Substitutions in a minibinder against a DUF2507 domain-containing protein

The target was the DUF2507 domain-containing protein from Ligilactobacillus saerimneri: MHKELIEQALAHPELGSTLGYELIRDMLLPSIVGEDSNFMYWAGKKLAREIALATDEDIFSFFVAANWGELTRVKSNAHQQKFTLTGPIIALRHQNNSHTPQFLLETGFLAQTIEQQTGLVTEGVLENDTKKNNKISILIQTDPKTPTSDELSPDTTPLAFTALLHPEDK

The starting binder was an 84-residue minibinder: HLTELQKEFAEQSLEQARRQERINRRLLEDARAELDDADDDDDGDDDDDDDDDDAEELREEIRQLEERIEQARQRIERLERLLQ

Modelled complex:
């Protein structure tokens, strides 16, 4: 069911707009659920459970297609991965002086995606940044000693999102 | 009095806060051990301008980790009361 929604959205790019996205995400949702920033983090995790992206390329392509920004991994070790978000949408939202609530959806989505891919307890931190560089830093912290589901396999079929972008690629 | 969706959100938030505290405590232990290895008994006892950049980075990281741990503990306490 969710795959079909994504396919329809990708087939009709003219239906997406920055205004509609910002009205729902930054104005309507906070007025309904409250301005508690942790709600958006949880919501991002919920989305990631439903859109189980398979690979790094799927993640990066999904961020662009969703207009969440251009995601880049800049550092990685056994406990931590550091990502940056850049691009025009980041600059616009960053300039509005509403940093933390506006990017926790992406942070939660990324943390849950990586937790599902590694099988290890993983949480994300939206690092404090400055308006100077129009760049958001997301720190993903993994606990290599705490598996999430040693005895359970995910029922979710991973989504090869890049294949959906190019269904006729031969 | 909580709805079912509010209860699910609170339970997930509690689990997230507990995970965050555990991870940050582990990172804090690592940062403190690394600071001990960096040792501040090098030359340059002039505090004005001759900072050891590696040690200063570690001290700032430790401060941030300690703050995150305290925030997580306060959040856990609030959520546990809410879910009673």
């Amino acid at each position: 069911m969710h795959k079909e929604l994504i396919e329809q959205a990708l087939a009709h790019p003219e239906l997406g707009s920055t205004l509609g996205y910002e009205l729902i995400r930054d104005m309507l949702l906070p007025s309904i659920v409250g301005e508690d920033s942790n709600f958006m983090y949880w919501a991002g995790k919920k989305l990631a459970r439903e859109i189980a992206l398979a690979t790094d390329e799927d993640i990066f392509s999904f961020f662009v297609a969703a207009n969440w920004g251009e995601l880049t991994r800049v550092k990685s070790n056994a406990h931590q991965q550091k990502f940056t978000l850049t691009g025009p949408i980041i600059a616009l939202r960053h300039q509005n002086n509403s940093h933390t609530p506006q990017f926790l959806l992406e942070t939660g989505f990324l943390a849950q995606t990586i937790e599902q891919q590694t099988g290890l307890v993983t949480e994300g931190v939206l690092e404090n940044d400055t308006k100077k560089n129009n760049k958001i830093s997301i720190l993903i912290q993994t606990d290599p000693k705490t598996p999430t589901s040693d005895e359970l396999s995910p029922d979710t079929t991973p989504l090869a999102f890049t294949a959906l972008l190019h269904p006729e690629d031969k | 009095h909580l709805t079912e969706l509010q209860k699910e959100f609170a339970e997930q938030s509690l689990e997230q806060a507990r995970r965050q505290e555990r991870i940050n405590r582990r990172l804090l232990e690592d940062a403190r051990a690394e600071l001990d290895d960096a040792d501040d008994d090098d030359d340059g006892d002039d505090d004005d301008d001759d900072d050891d950049d590696d040690a200063e980075e570690l001290r700032e990281e430790i401060r941030q980790l300690e703050e995150r741990i305290e925030q997580a503990r306060q959040r856990i306490e609030r959520l546990e009361r809410l879910l009673q």

All structures and effects described here were computed from models of the binding interface, not measured.

Variant 1. I23V and N24D changed neighbors in the binder's first helix. Their original contacts were unknown, since the starting design could not be placed reliably on the target. With both in place, the binder was predicted to underperform the start, which remained the current lead. The variant could not be placed either, leaving the loss unexplained.

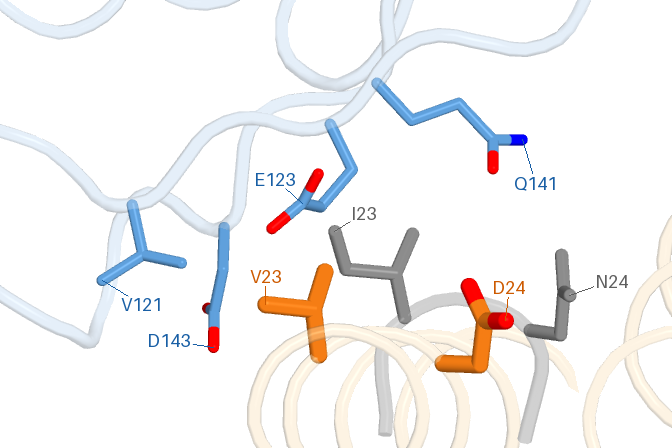
I23V and N24D near target V121, E123, Q141 and D143, with old side chains gray, new ones orange and target residues blue. The close-ups each come from a single predicted structure, whose polar contacts are dashed; the discussion ignores those that don't recur across predictions.

Variant 2. Q12E and Q20E added acids to the first helix, and R75M removed a charge from the second, all at positions without assignable contacts. The target was predicted to find this an essentially unchanged partner. The binding mode stayed uncertain, and the changes were dropped.

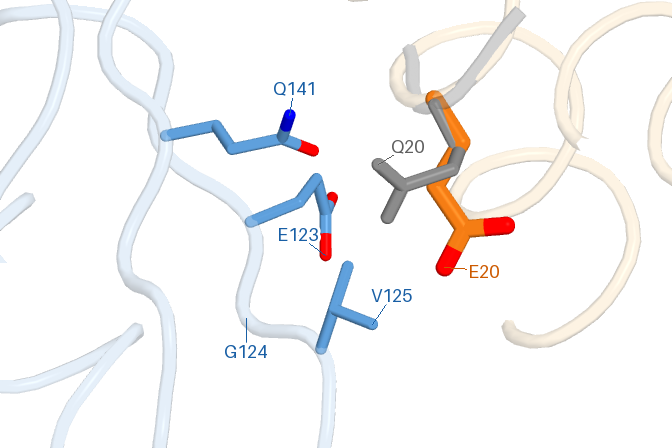
Q20E near target E123, G124, V125 and Q141.

Variant 3. R22M and R75M replaced an arginine in each helix, neither with known partners. Against the current lead, predicted binding was about the same. Again no reliable complex emerged, and neither was kept.

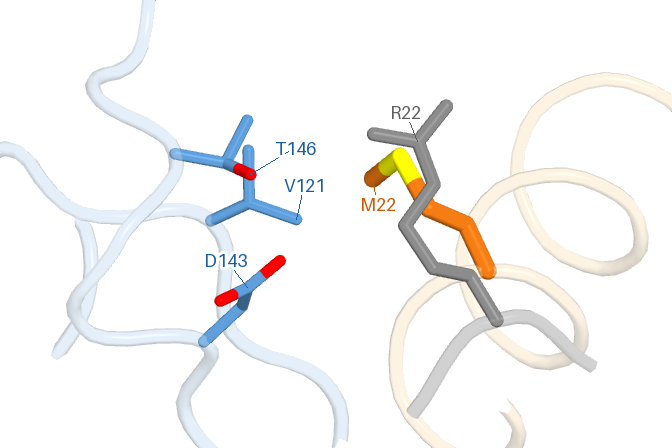
R22M near target V121, D143 and T146.

Variant 4. F9I, R19Y and R22E altered the first helix of the still unplaced binder. Swapping them in gave a weaker predicted binder, and they were discarded. There was no trustworthy geometry to say why.

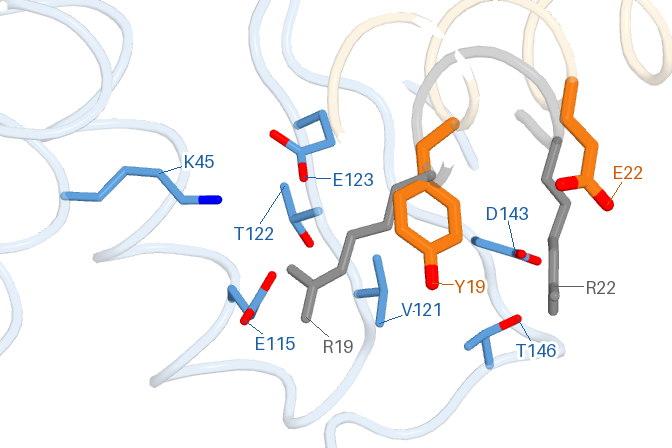
R19Y and R22E near target K45, E115, E123 and D143.

Variant 5. Q12E and Q20M replaced two first-helix glutamines whose contacts were undefined. Predicted binding improved, and this became the current lead. The binder now had a defined position: E12 lay against target W42, hydrogen-bonded to it and formed a salt bridge with target R49, while M20 rested on target E123. Q12E had brought no gain in variant 2, so position 20 may have been the difference. Methionine can cover the aliphatic stem of E123, whereas glutamate would risk repulsion.

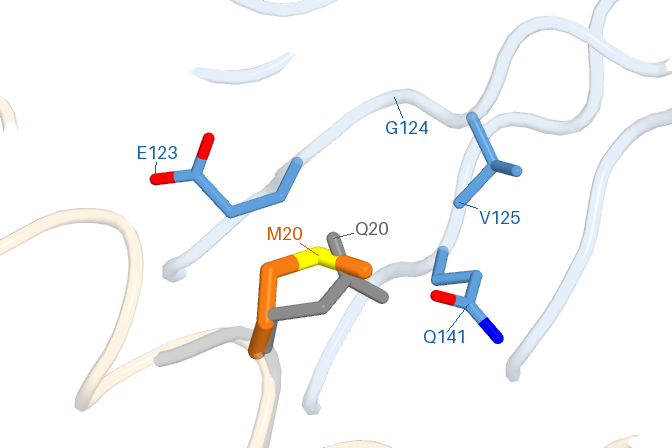
Q20M near target E123, G124, V125 and Q141.

Variant 6. R25L and D40A removed two first-helix charges that made no consistent contact with the target. Predicted affinity stayed about level, and the lead stood. Neither replacement engaged the target, as expected for positions outside the interface.

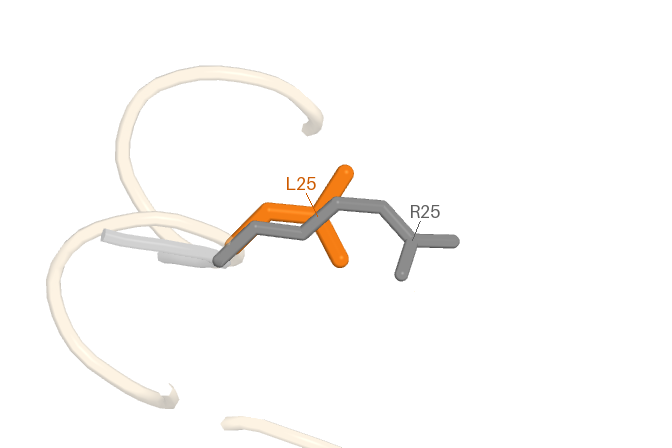
R25L, with no target residue close enough to draw.

Variant 7. L5F, L65A and L82I replaced three leucines. L5 had leaned on target W42; in the second helix, L65 had grazed target Q141 and L82 had no steady partner. With these in place, the binder was predicted to outperform the current lead by a wide margin, and replaced it. F5 reached both F39 and W42 on a target helix, while A65 and I82 stayed clear. Binder D30 also gained packing and a hydrogen bond with target H79. Aromatic packing by F5 was the likeliest contributor, though it was not tested alone.

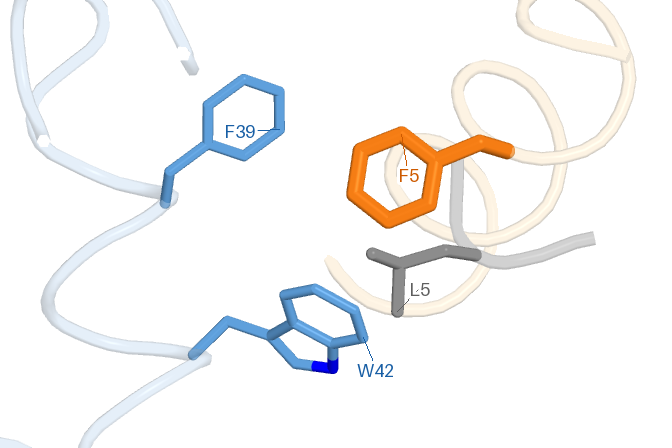
L5F beside target F39 and W42.

Variant 8. E8Y, Q16Y, L28A and R68F came together. E8 had brushed target W42, and Q16 had hydrogen-bonded to target N38 while lying against Y41 and E123. L28 had no steady partner, and R68 had skimmed target Q80, V125, E127, L139 and Q141. The target was predicted to find this a tighter partner, and it became the current lead. Y16 kept the Y41 and E123 contacts and hydrogen-bonded to the target's G124 backbone. F68 settled onto target V125, L139 and Q141, a partly hydrophobic strand surface that plausibly suited a ring better than a charge. Y8 and A28 made no lasting contact. Elsewhere, binder Q64 gained a hydrogen bond to target Q80, while F5 lost target W42 and F9 lost target N38.

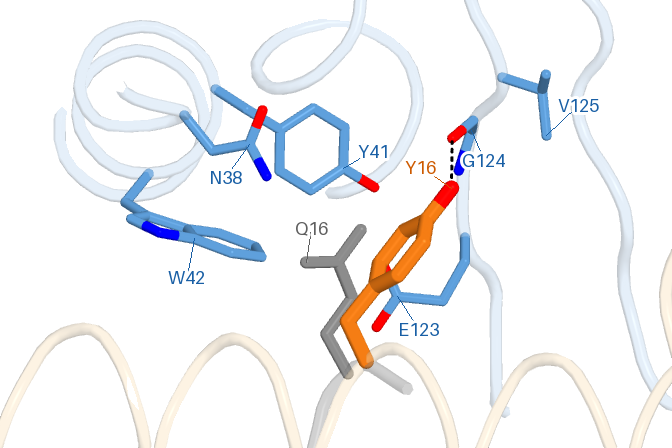
Q16Y among target N38, Y41, W42, E123 and G124.

Variant 9. S13Y, Y16D and N24L replaced a serine just reaching target N38, the tyrosine against target Y41, E123 and G124, and an asparagine hydrogen-bonded to target Q141. Against the current lead, this was predicted to be a far poorer binder, and it was dropped. The complex could no longer be modelled reliably. Trading a ring for an acid near target E123 was a plausible cause, but crowding at 13 or losing N24's hydrogen bond could also have contributed.

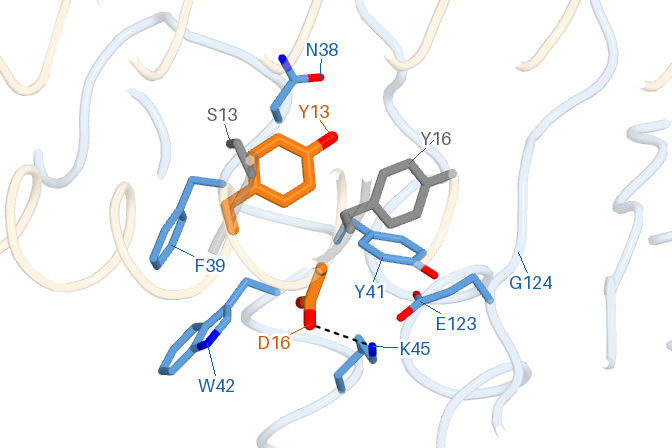
Y16D and S13Y near target N38, Y41, W42 and E123.

Variant 10. R19E, M20W, L27Y and Q64Y all changed interface residues. R19, although near target K45, had formed salt bridges with target E115 and E123, contacted V121 and hydrogen-bonded to the T122 backbone. M20 had covered target E123 and V125, L27 had lain against target H79 and Q80, and Q64 had hydrogen-bonded to that glutamine. Swapping in all four left a much weaker predicted binder, which was not kept. Its placement was uncertain. Reversing the charge beside two target glutamates probably hurt, and three new rings may not have fitted.

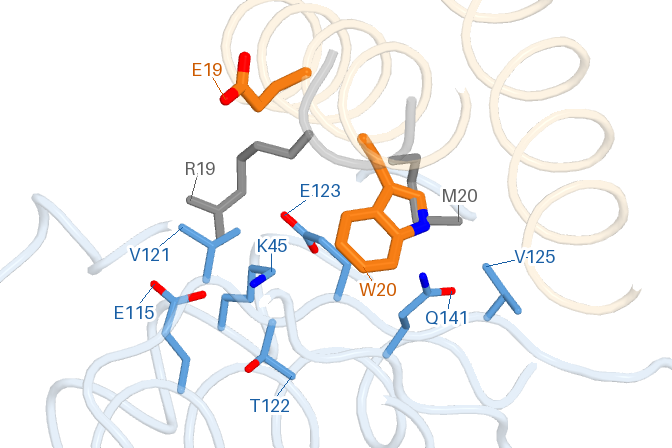
M20W and R19E near target K45, E115, E123 and V125.

Variant 11. Y16R, L27P, E61M and F68Y touched both helices. Y16 had engaged target Y41, E123 and G124; L27, target H79 and Q80; and F68, target V125, L139 and Q141. E61 had hydrogen-bonded to target N77. The predicted result was severe impairment, and the lead stood. R16 retained Y41 and the G124 hydrogen bond and formed a salt bridge with E123. However, P27 lost Q80, Y68 lost Q141 and M61 found no partner. Binder R26 and D30 also let go of target D143 and H79, respectively, suggesting that proline had distorted this stretch of helix.

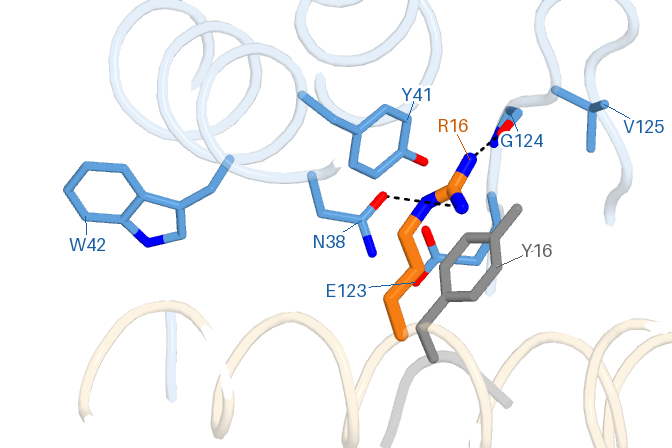
Y16R among target Y41, W42, E123 and G124.

Variant 12. Y16F, M20Q and F68E changed the residues covering target Y41, E123, G124, V125, L139 and Q141. Predicted affinity fell sharply, and the variant was set aside. No dependable binding mode remained. Position 16 had lost its hydroxyl, while 20 and 68 had both turned polar beside target V125; any of these could have been responsible.

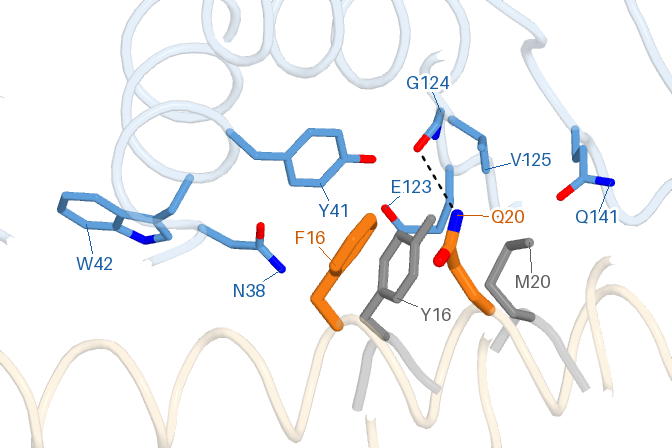
Y16F and M20Q near target Y41, E123, G124 and V125.

Variant 13. F9L, R22Q and D46M replaced a ring against target F39 and W42, an arginine grazing target D143 and T146, and a loop aspartate with no steady partner. With these in place, the binder was predicted to outperform the current lead, and succeeded it. L9 retained only F39, which binder Y8 now also contacted. Q22 lightly touched target V121, D143 and T146, and M46 stayed clear. The smaller leucine may have let the helix settle differently, but the contacts did not clearly explain the gain.

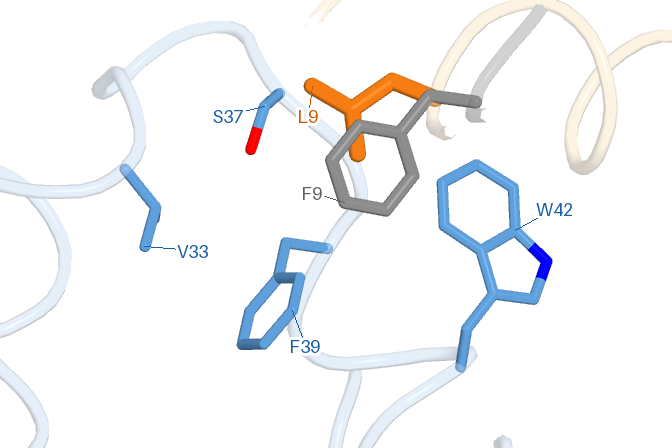
F9L near target V33, S37, F39 and W42.

Variant 14. S13F, Y16F, R19I and N24Y ran along the first helix. S13 had brushed target W42, Y16 had engaged target Y41, E123 and G124, R19 had bridged target E115 and E123, and N24 had hydrogen-bonded to target Q141. The target was predicted to find this a far looser partner, and the lead stood. The binder could not be positioned reliably. Removing polar anchors while adding bulk at 13 and 24 probably spoiled the fit.

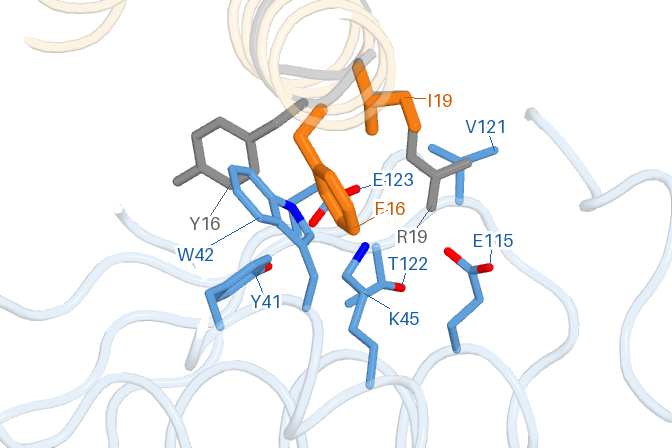
Y16F and R19I, overlaid on the lead's pose, near target Y41, E115, T122 and E123.

Variant 15. Y8E, E15I and D36A replaced the tyrosine against target F39 and two first-helix acids without steady partners. Against the current lead, predicted binding was about unchanged, and none was adopted. None of the new residues engaged the target, and binder R19 lost its hydrogen bond to the target's T122 backbone. That bond and the Y8 contact therefore appeared dispensable.

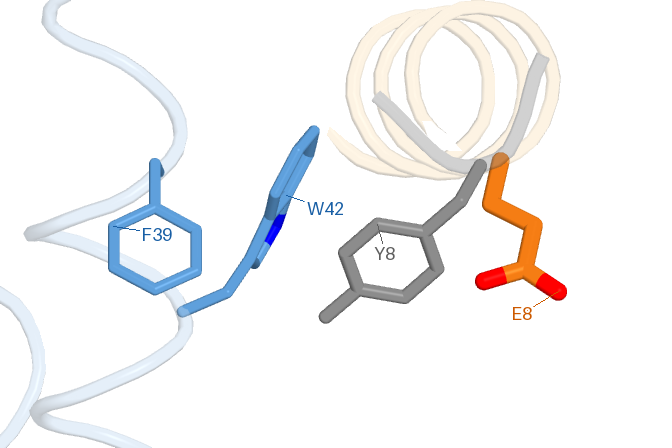
Y8E near target F39 and W42.

The best design was variant 13, predicted to bind far better than the start and with a confidently modelled interface: HLTEFQKYLAEESLEYARRMEQINRRLAEDARAELDDADDDDDGDMDDDDDDDDAEELREEIRQAEEFIEQARQRIERLERILQ

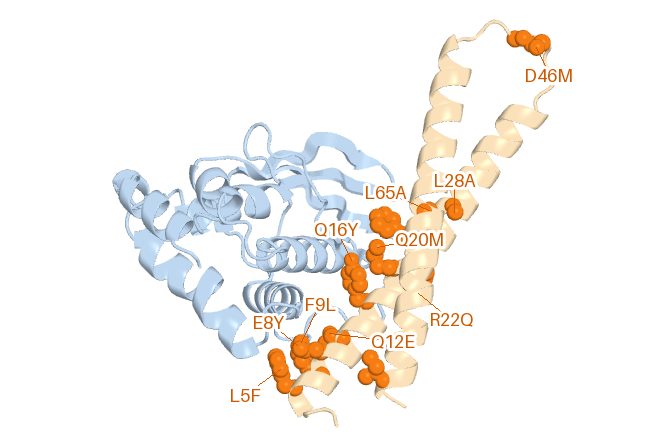
The final complex, with the target pale blue, the binder pale orange and side chains differing from the start as orange spheres.

The predictions favored a binder whose first helix carried most of the interface. Hydrophobic F5 and L9 covered target F39, with F5 also reaching V33, and E12 lay against target W42. In the middle, the preferred set was tyrosine at 16 for target Y41 and the G124 backbone, a positive charge at 19 for target E115 and E123, and nonpolar M20 and I23 across the strand around target E123. Farther along, N24 hydrogen-bonded to target Q141, L27 contacted target H79 and Q80, and R26 and D30 paired with target D143 and K145, respectively. The second helix contributed phenylalanine at 68, over target V125 and L139.

The predictions disfavored acids at 16 or 19, polar residues at 20 and 68, added bulk at 13, 20 or 24, and proline at 27, although each was seen only alongside other substitutions. Positions 8, 15, 25, 36 and 40 appeared tolerant of change.